# Editing a minibinder against an archaeal 5'-deoxynucleotidase

The binder covers a mostly helical surface of the 5'-deoxynucleotidase from a Desulfurococcaceae archaeon, where leucine, isoleucine and valine side chains lie among arginines and acidic residues. Every structure and binding effect described here is predicted by computation, not measured.

Target sequence: MLEVKYELAMRVKNIARAGWMMRGVPPSESETVAAHSYEVAVLALILGGKLRVSGFPVDVEKVLKLALLHDIAESITGDIVKAIKERIPDTVTIELEALRELGMEEYAGLLEELGSGRSVEAYLVEVCDNLATLLQAIRYVNRGYTQVLELAESVRRRLEMLLRSGPLPEEALAILRRTVSDLLVSGEV

Starting design, a 93-residue minibinder: RRRSKKDDKKDEKKQAKARNALLEMLASFIISLLLDDSDDDDDRRRRRRRARRLLRLLRDFIRESRRGGRPVSSQELIDFFDDLRRNLARPFD

The binder meets this surface with helix 1, helix 3 and the loops that follow them. Each round edits the reference, meaning the best design so far, and is compared with it. Edits are always in the binder, and residues numbered above 93 belong to the target.

## Round 1: L88V

Binder L88, in helix 3, has no lasting contact with the target. Once L88V is adopted, the binder is predicted to bind more tightly, and this variant becomes the reference. V88 also stays clear of the target, so contacts do not explain the gain. The smaller, branched side chain may alter how helix 3 sits within the binder.

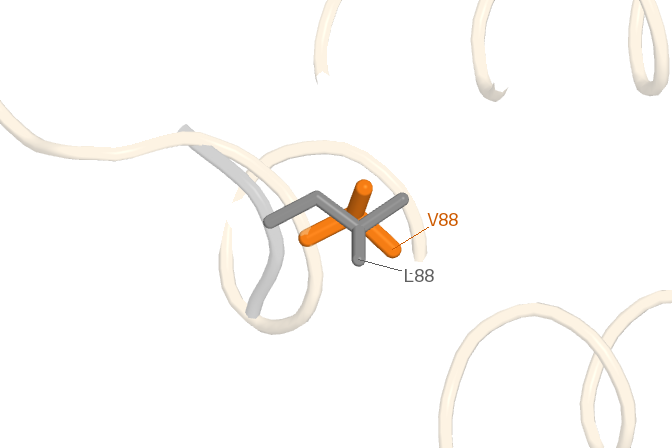
L88V, with the old side chain gray and the new one orange; target residues, blue in other close-ups, are too distant to appear. Each close-up shows one of several predicted models, with close polar atoms joined by dashes; the text follows the consensus of the predictions, so the two can differ.

## Round 2: F92N

Binder F92, in the C-terminal loop, rests against target I175 and R178. For the F92N variant, the predicted strength of binding persists, and the reference is unchanged. N92 gives up the ring's contacts, but binder D93 gains a backbone hydrogen bond to R178 and binder L23 reaches target V189, which may compensate.

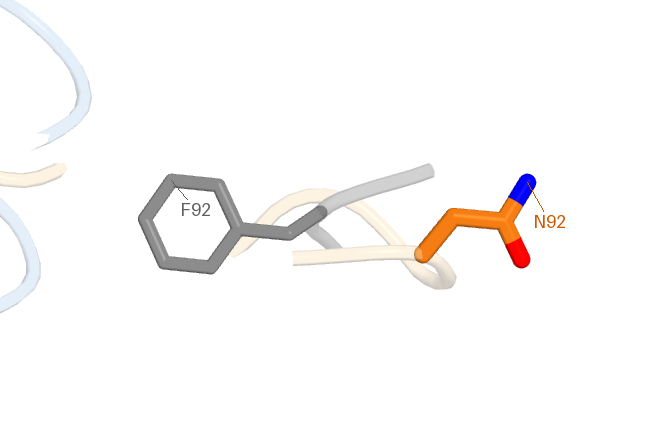
F92N, with the old binder laid onto the new pose and no target residue near enough to draw.

## Round 3: A89Q

Binder A89, just beyond helix 3, lies against target R178. The binder bearing A89Q is predicted to engage the target less tightly than the reference does, so alanine stays. Q89 finds no stable partner, although binder I30 now meets target V185. Losing the close fit against R178 may account for the decline.

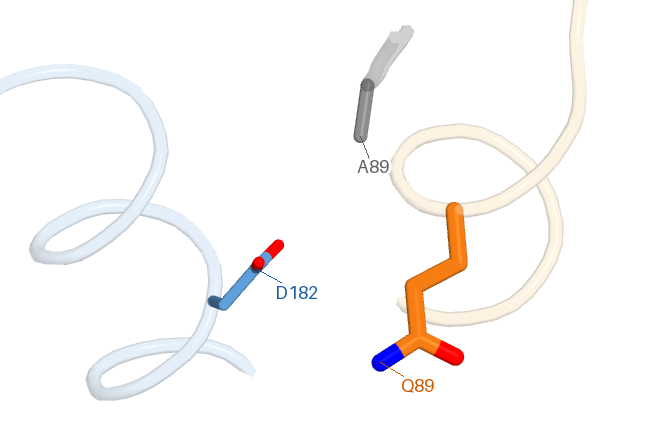
A89Q near target D182, with the old binder laid onto the new pose.

## Round 4: D37G

Binder D37, in the loop after helix 1, makes no sustained target contact. With D37G in place, the modelled binder holds the target more loosely, and the edit is dropped. G37 likewise has no partner, and binder I30 gains contact with target V185, so the contacts offer no explanation. Glycine may make the loop more flexible and costlier to order.

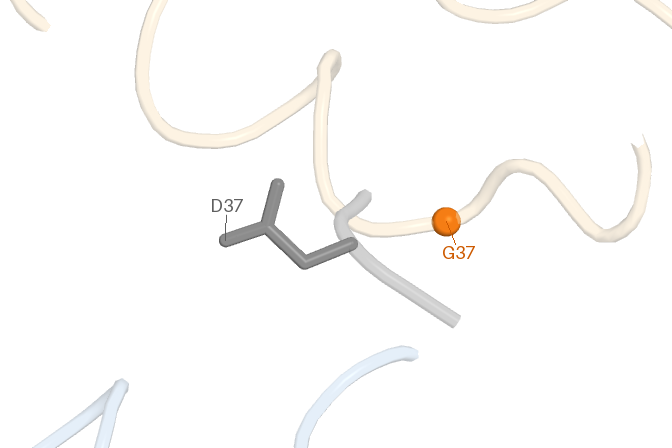
D37G, with the old binder laid onto the new pose and no target residue in range.

## Round 5: F29Y

Binder F29, in helix 1, nestles among target L134, R156, L159, E160 and L184. For the F29Y variant, the computed strength of binding shrinks sharply, and the edit is discarded. No reliable bound arrangement emerges. Tyrosine adds only a hydroxyl, which suggests that this leucine-lined pocket has little room or hydrogen-bonding support for a polar group.

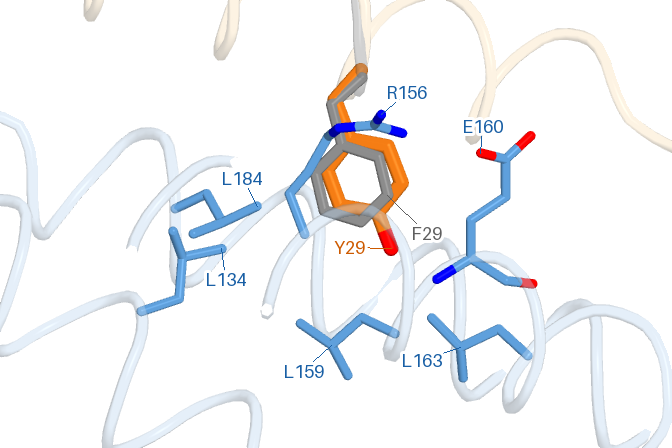
F29Y among target L134, R156, L159, E160, L163 and L184.

## Round 6: A89W

This edit puts a bulky ring in place of binder A89, the loop residue touching target R178. The binder bearing A89W is expected to engage the target less tightly than the reference does, and is set aside. W89 forms no lasting contact, and binder L33 loses target S181. As with glutamine, the cost may come from forfeiting the contact with R178.

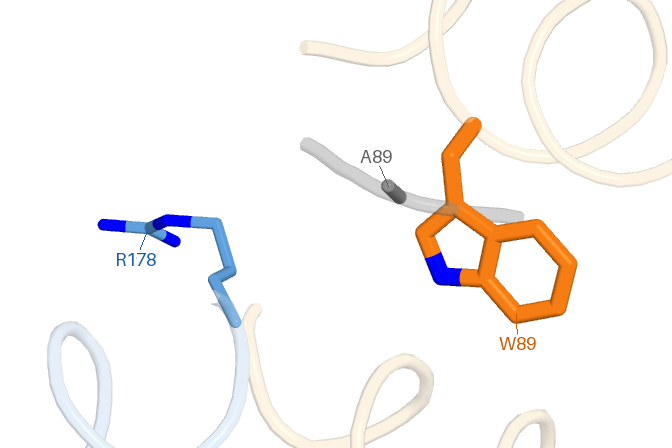
A89W beside target R178.

## Round 7: F29D+D82S+F92W

Binder F29 occupies the leucine-lined pocket, D82 in helix 3 grazes target V185, and F92 leans on target I175 and R178. Once F29D+D82S+F92W is introduced, the binder is predicted to bind far more loosely, and none of the edits is kept. The variant cannot be placed on the target with confidence. Burying a charge at position 29 is a plausible cause, but the edits are not tested separately.

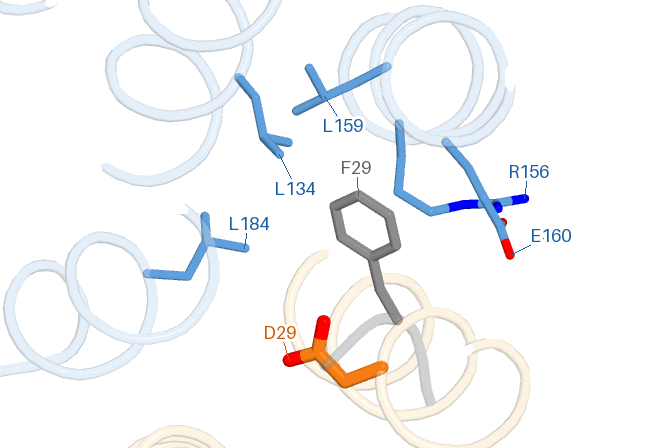
F29D with target L134, R156, L159, E160 and L184, the variant laid onto the earlier design's pose.

## Round 8: Q15K+L77R+I78Y

Binder Q15, in helix 1, touches target G144 and T146. In helix 3, L77 has no regular partner and I78 meets target V189. For the Q15K+L77R+I78Y variant, the predicted strength of binding grows, and all three edits enter the reference.

K15 and Y78 keep their predecessors' contacts, while R77 forms a salt bridge with target E188. Binder R85 replaces F81 against target V185. The new charge pair is an appealing explanation, though the gain can be assigned only to the combination.

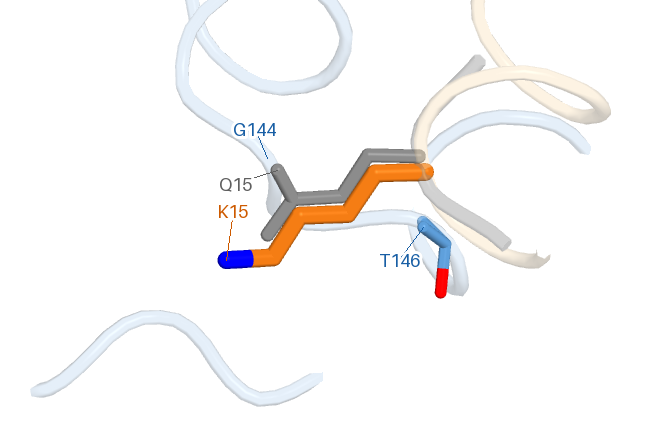
Q15K beside target G144 and T146.

## Round 9: A18Q

Binder A18, in helix 1, sits against target T146. The binder bearing A18Q engages the target less tightly in the prediction than the reference does, so alanine is retained. Q18 touches both T146 and L149. Binder L26, F81 and A89 also gain contacts, while L33 loses target S181. Added contact need not help: the longer, polar side chain may crowd the helix or shed water near L149 without a compensating hydrogen bond.

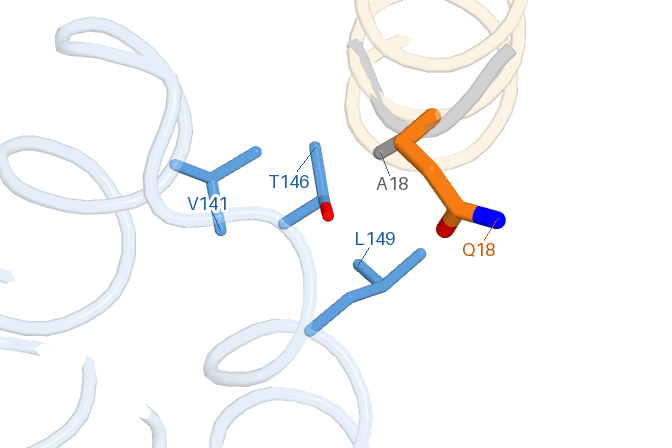
A18Q with target V141, T146 and L149.

## Round 10: A21S+I30V+L33P

All three positions lie in binder helix 1. A21 brushes target L149, I30 covers L184 and V185, and L33 fits against L163, R177, V180 and S181. With A21S+I30V+L33P in place, the binder is computed to bind far more loosely, and the reference stands. The prediction yields no dependable complex. Proline may disrupt the helix while removing leucine's hydrophobic contacts, although the other edits could contribute.

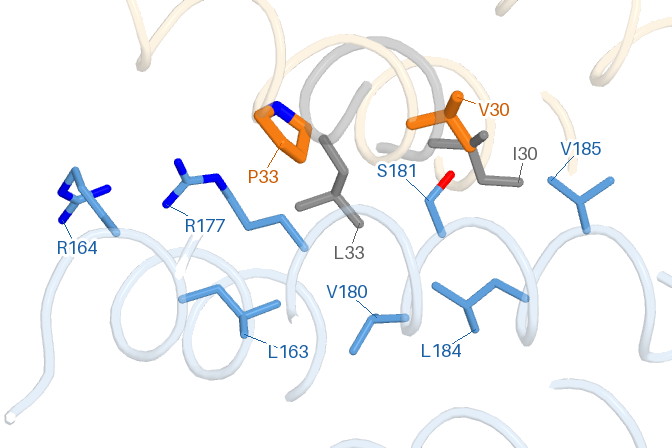
L33P and I30V with target L163, R164, R177, V180, S181, L184 and V185.

## Round 11: F29D+R77E+D82Y

Binder F29 fills its pocket, R77 pairs with target E188, and D82 lies at the edge of contact with target V189. For the F29D+R77E+D82Y variant, the predicted strength of binding falls steeply, and the edits are rejected. The bound position is uncertain. Aspartate among leucines and glutamate facing E188 both look unfavorable, but their effects cannot be separated from each other or from D82Y.

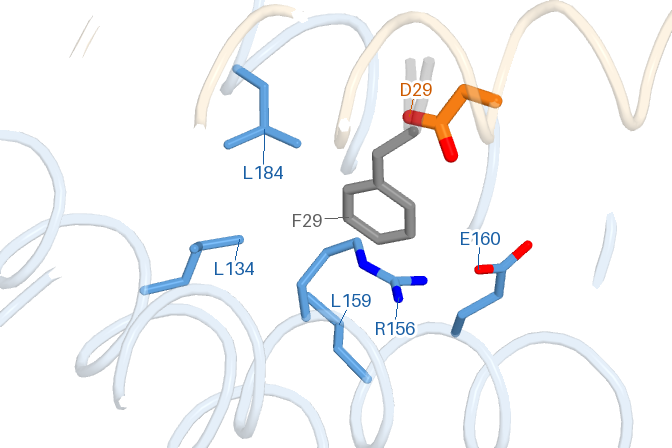
F29D among target L134, R156, L159, E160 and L184, with the variant superimposed on the earlier design's pose.

## Round 12: S32R

Binder S32, in helix 1, hydrogen-bonds to target E160 and makes a backbone hydrogen bond with R164. The binder bearing S32R is predicted to engage the target about as tightly as the reference does, and serine stays. R32 lies against E160 and forms a salt bridge with it, but also approaches the positive target residues R156 and R164. Binder D36 gains a salt bridge with R164 and contacts with R177. Attraction and repulsion may roughly cancel.

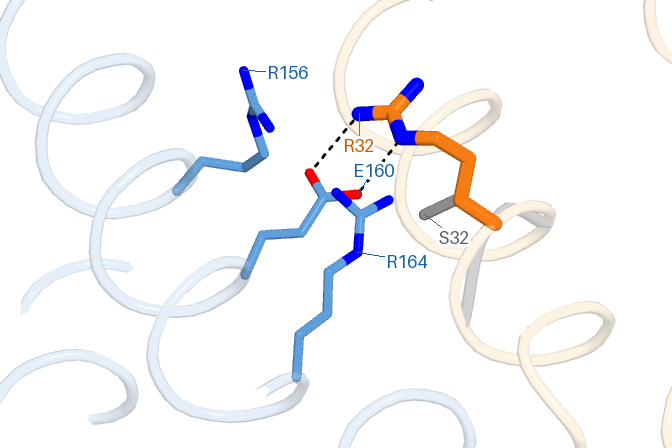
S32R with target R156, E160 and R164.

## Round 13: F81L

Binder F81, in helix 3, rests on target E188. Once F81L is adopted, the binder is predicted to bind more tightly, making this variant the reference.

L81 touches target V185 as well as E188. Binder R19 gains a hydrogen bond to the backbone of target N142, and binder L34 reaches R178. Conversely, binder I30 loses V185, L33 loses S181, and D36 nears the like-charged target E170. Leucine may suit this helical surface better than the rigid ring, letting the wider interface resettle.

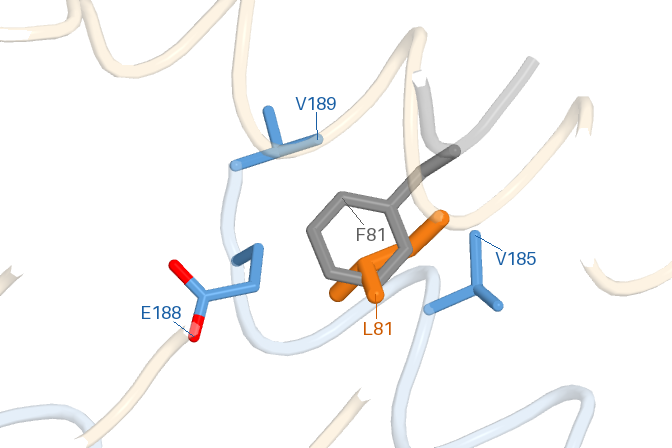
F81L with target V185, E188 and V189.

## Round 14: A89Q

Binder A89 touches target R178 in the current reference too. For the A89Q variant, the computed strength of binding holds about level, and the edit is not carried forward. Q89 keeps a faint contact with R178, and binder D36 gains a salt bridge with target R164. These may offset the penalty seen in round 3: the same edit can fare differently in a different background.

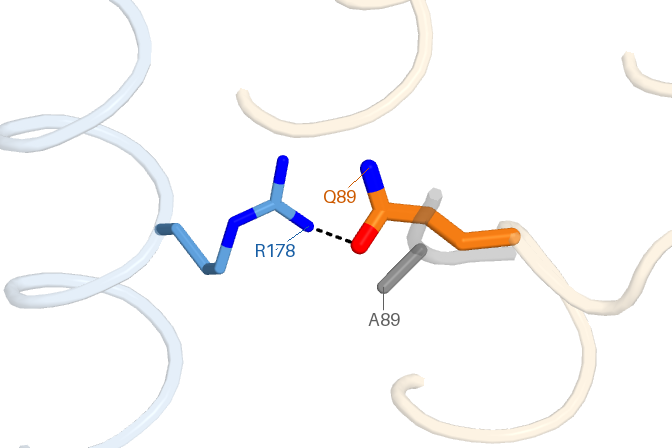
A89Q beside target R178.

## Round 15: D36M

Binder D36, in the loop after helix 1, lies near the negative charge of target E170. The binder bearing D36M is expected to engage the target about as tightly as the reference does, so aspartate remains. M36 lies against target E160, R164 and R177, while binder D37 touches A174 and pairs with R177. However, binder S32 loses its backbone hydrogen bond to R164, and L34 leaves R178 and S181. The edit appears to trade one set of contacts for another.

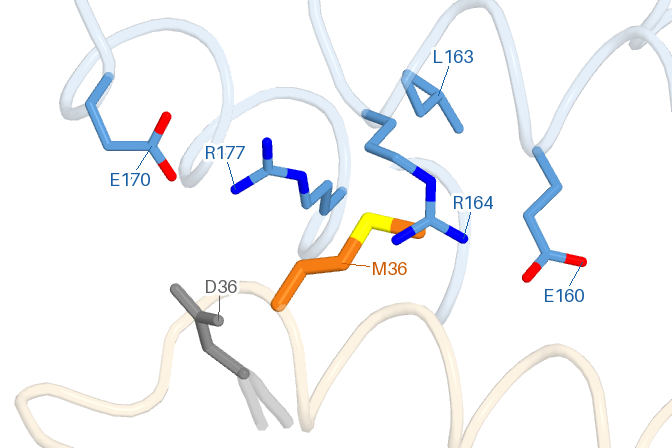
D36M with target E160, L163, R164, E170 and R177.

## Round 16: R3L

Binder R3, in the N-terminal loop, has no persistent target contact. With R3L in place, the modelled binder binds much as before, and the reference is unchanged. L3 does not engage the target either, which probably explains the indifference. Binder D36 is no longer close to target E170, with no evident benefit.

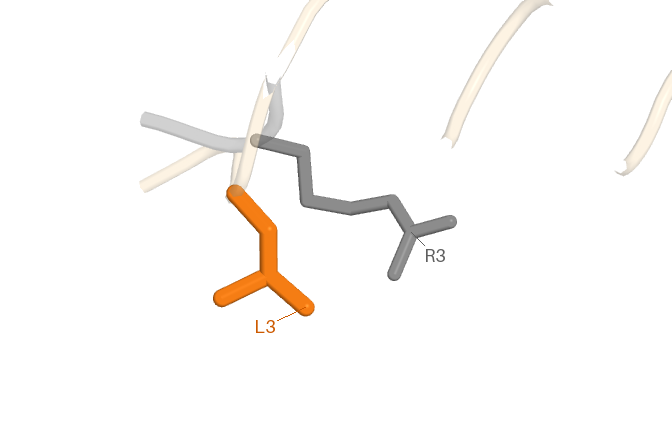
R3L, with no target residue close enough to draw.

## Round 17: F29Y

Binder F29 still sits among target L134, R156, L159, E160 and L184. For the F29Y variant, the predicted strength of binding shrinks greatly, and phenylalanine is kept. The binder shifts, leaving Y29 without a stable contact. Binder K15 and R19 lose their packing against target T146 and N142, respectively, and S32 loses its hydrogen bond to E160. Together with round 5, this suggests that the pocket cannot accommodate the hydroxyl in either background.

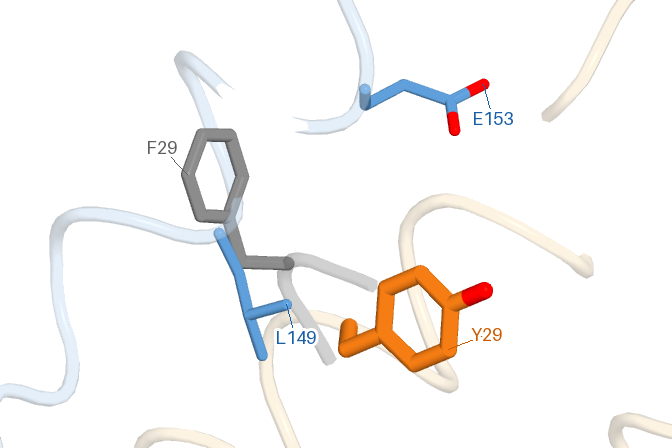
F29Y near target L149 and E153, with the old binder laid onto the new pose.

## The final design

The best design is the reference from round 13, carrying Q15K+L77R+I78Y+F81L+L88V. It is predicted to bind far more tightly than the starting design, and its interface is modelled with confidence.

Final sequence: RRRSKKDDKKDEKKKAKARNALLEMLASFIISLLLDDSDDDDDRRRRRRRARRLLRLLRDFIRESRRGGRPVSSQERYDFLDDLRRNVARPFD

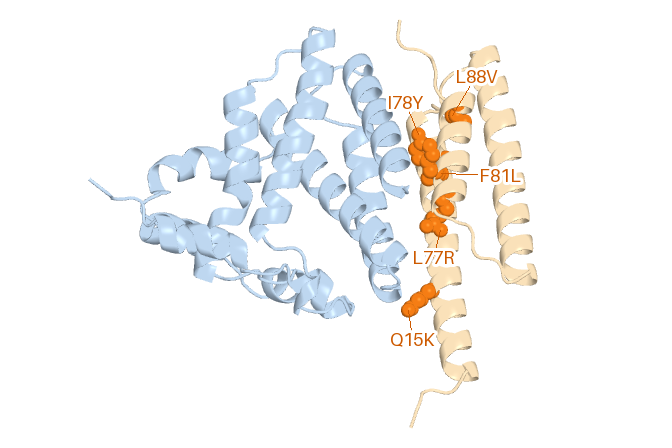
The whole final complex, with the target pale blue, the binder pale orange and the side chains that differ from the start as orange spheres.

## What this target wants from a binder

The predictions favor a hydrophobic face on binder helix 1, centered on phenylalanine at 29 in the pocket lined by target L134, L159 and L184. Binder L22, M25, L26, I30, L33 and L34 extend that face, though none is tested alone. At its margins, R19 and S32 supply hydrogen bonds, and alanine is preferred to glutamine at 18.

On helix 3, they favor leucine at 81 against target V185 and E188, and valine at 88 away from the interface. Binder R77 and R85 pair with target E188 and D182, although R77 improves the prediction only as tested alongside K15 and Y78. Alanine is the safest residue tried at 89, while positions 3, 32, 36 and 92 each tolerate a substitution without gain.

Above all, the predictions argue against a polar or charged group at binder position 29. They also disfavor glycine at 37 and tryptophan at 89 and, on the weaker evidence of combined edits, proline within helix 1 and an acidic side chain facing target E188.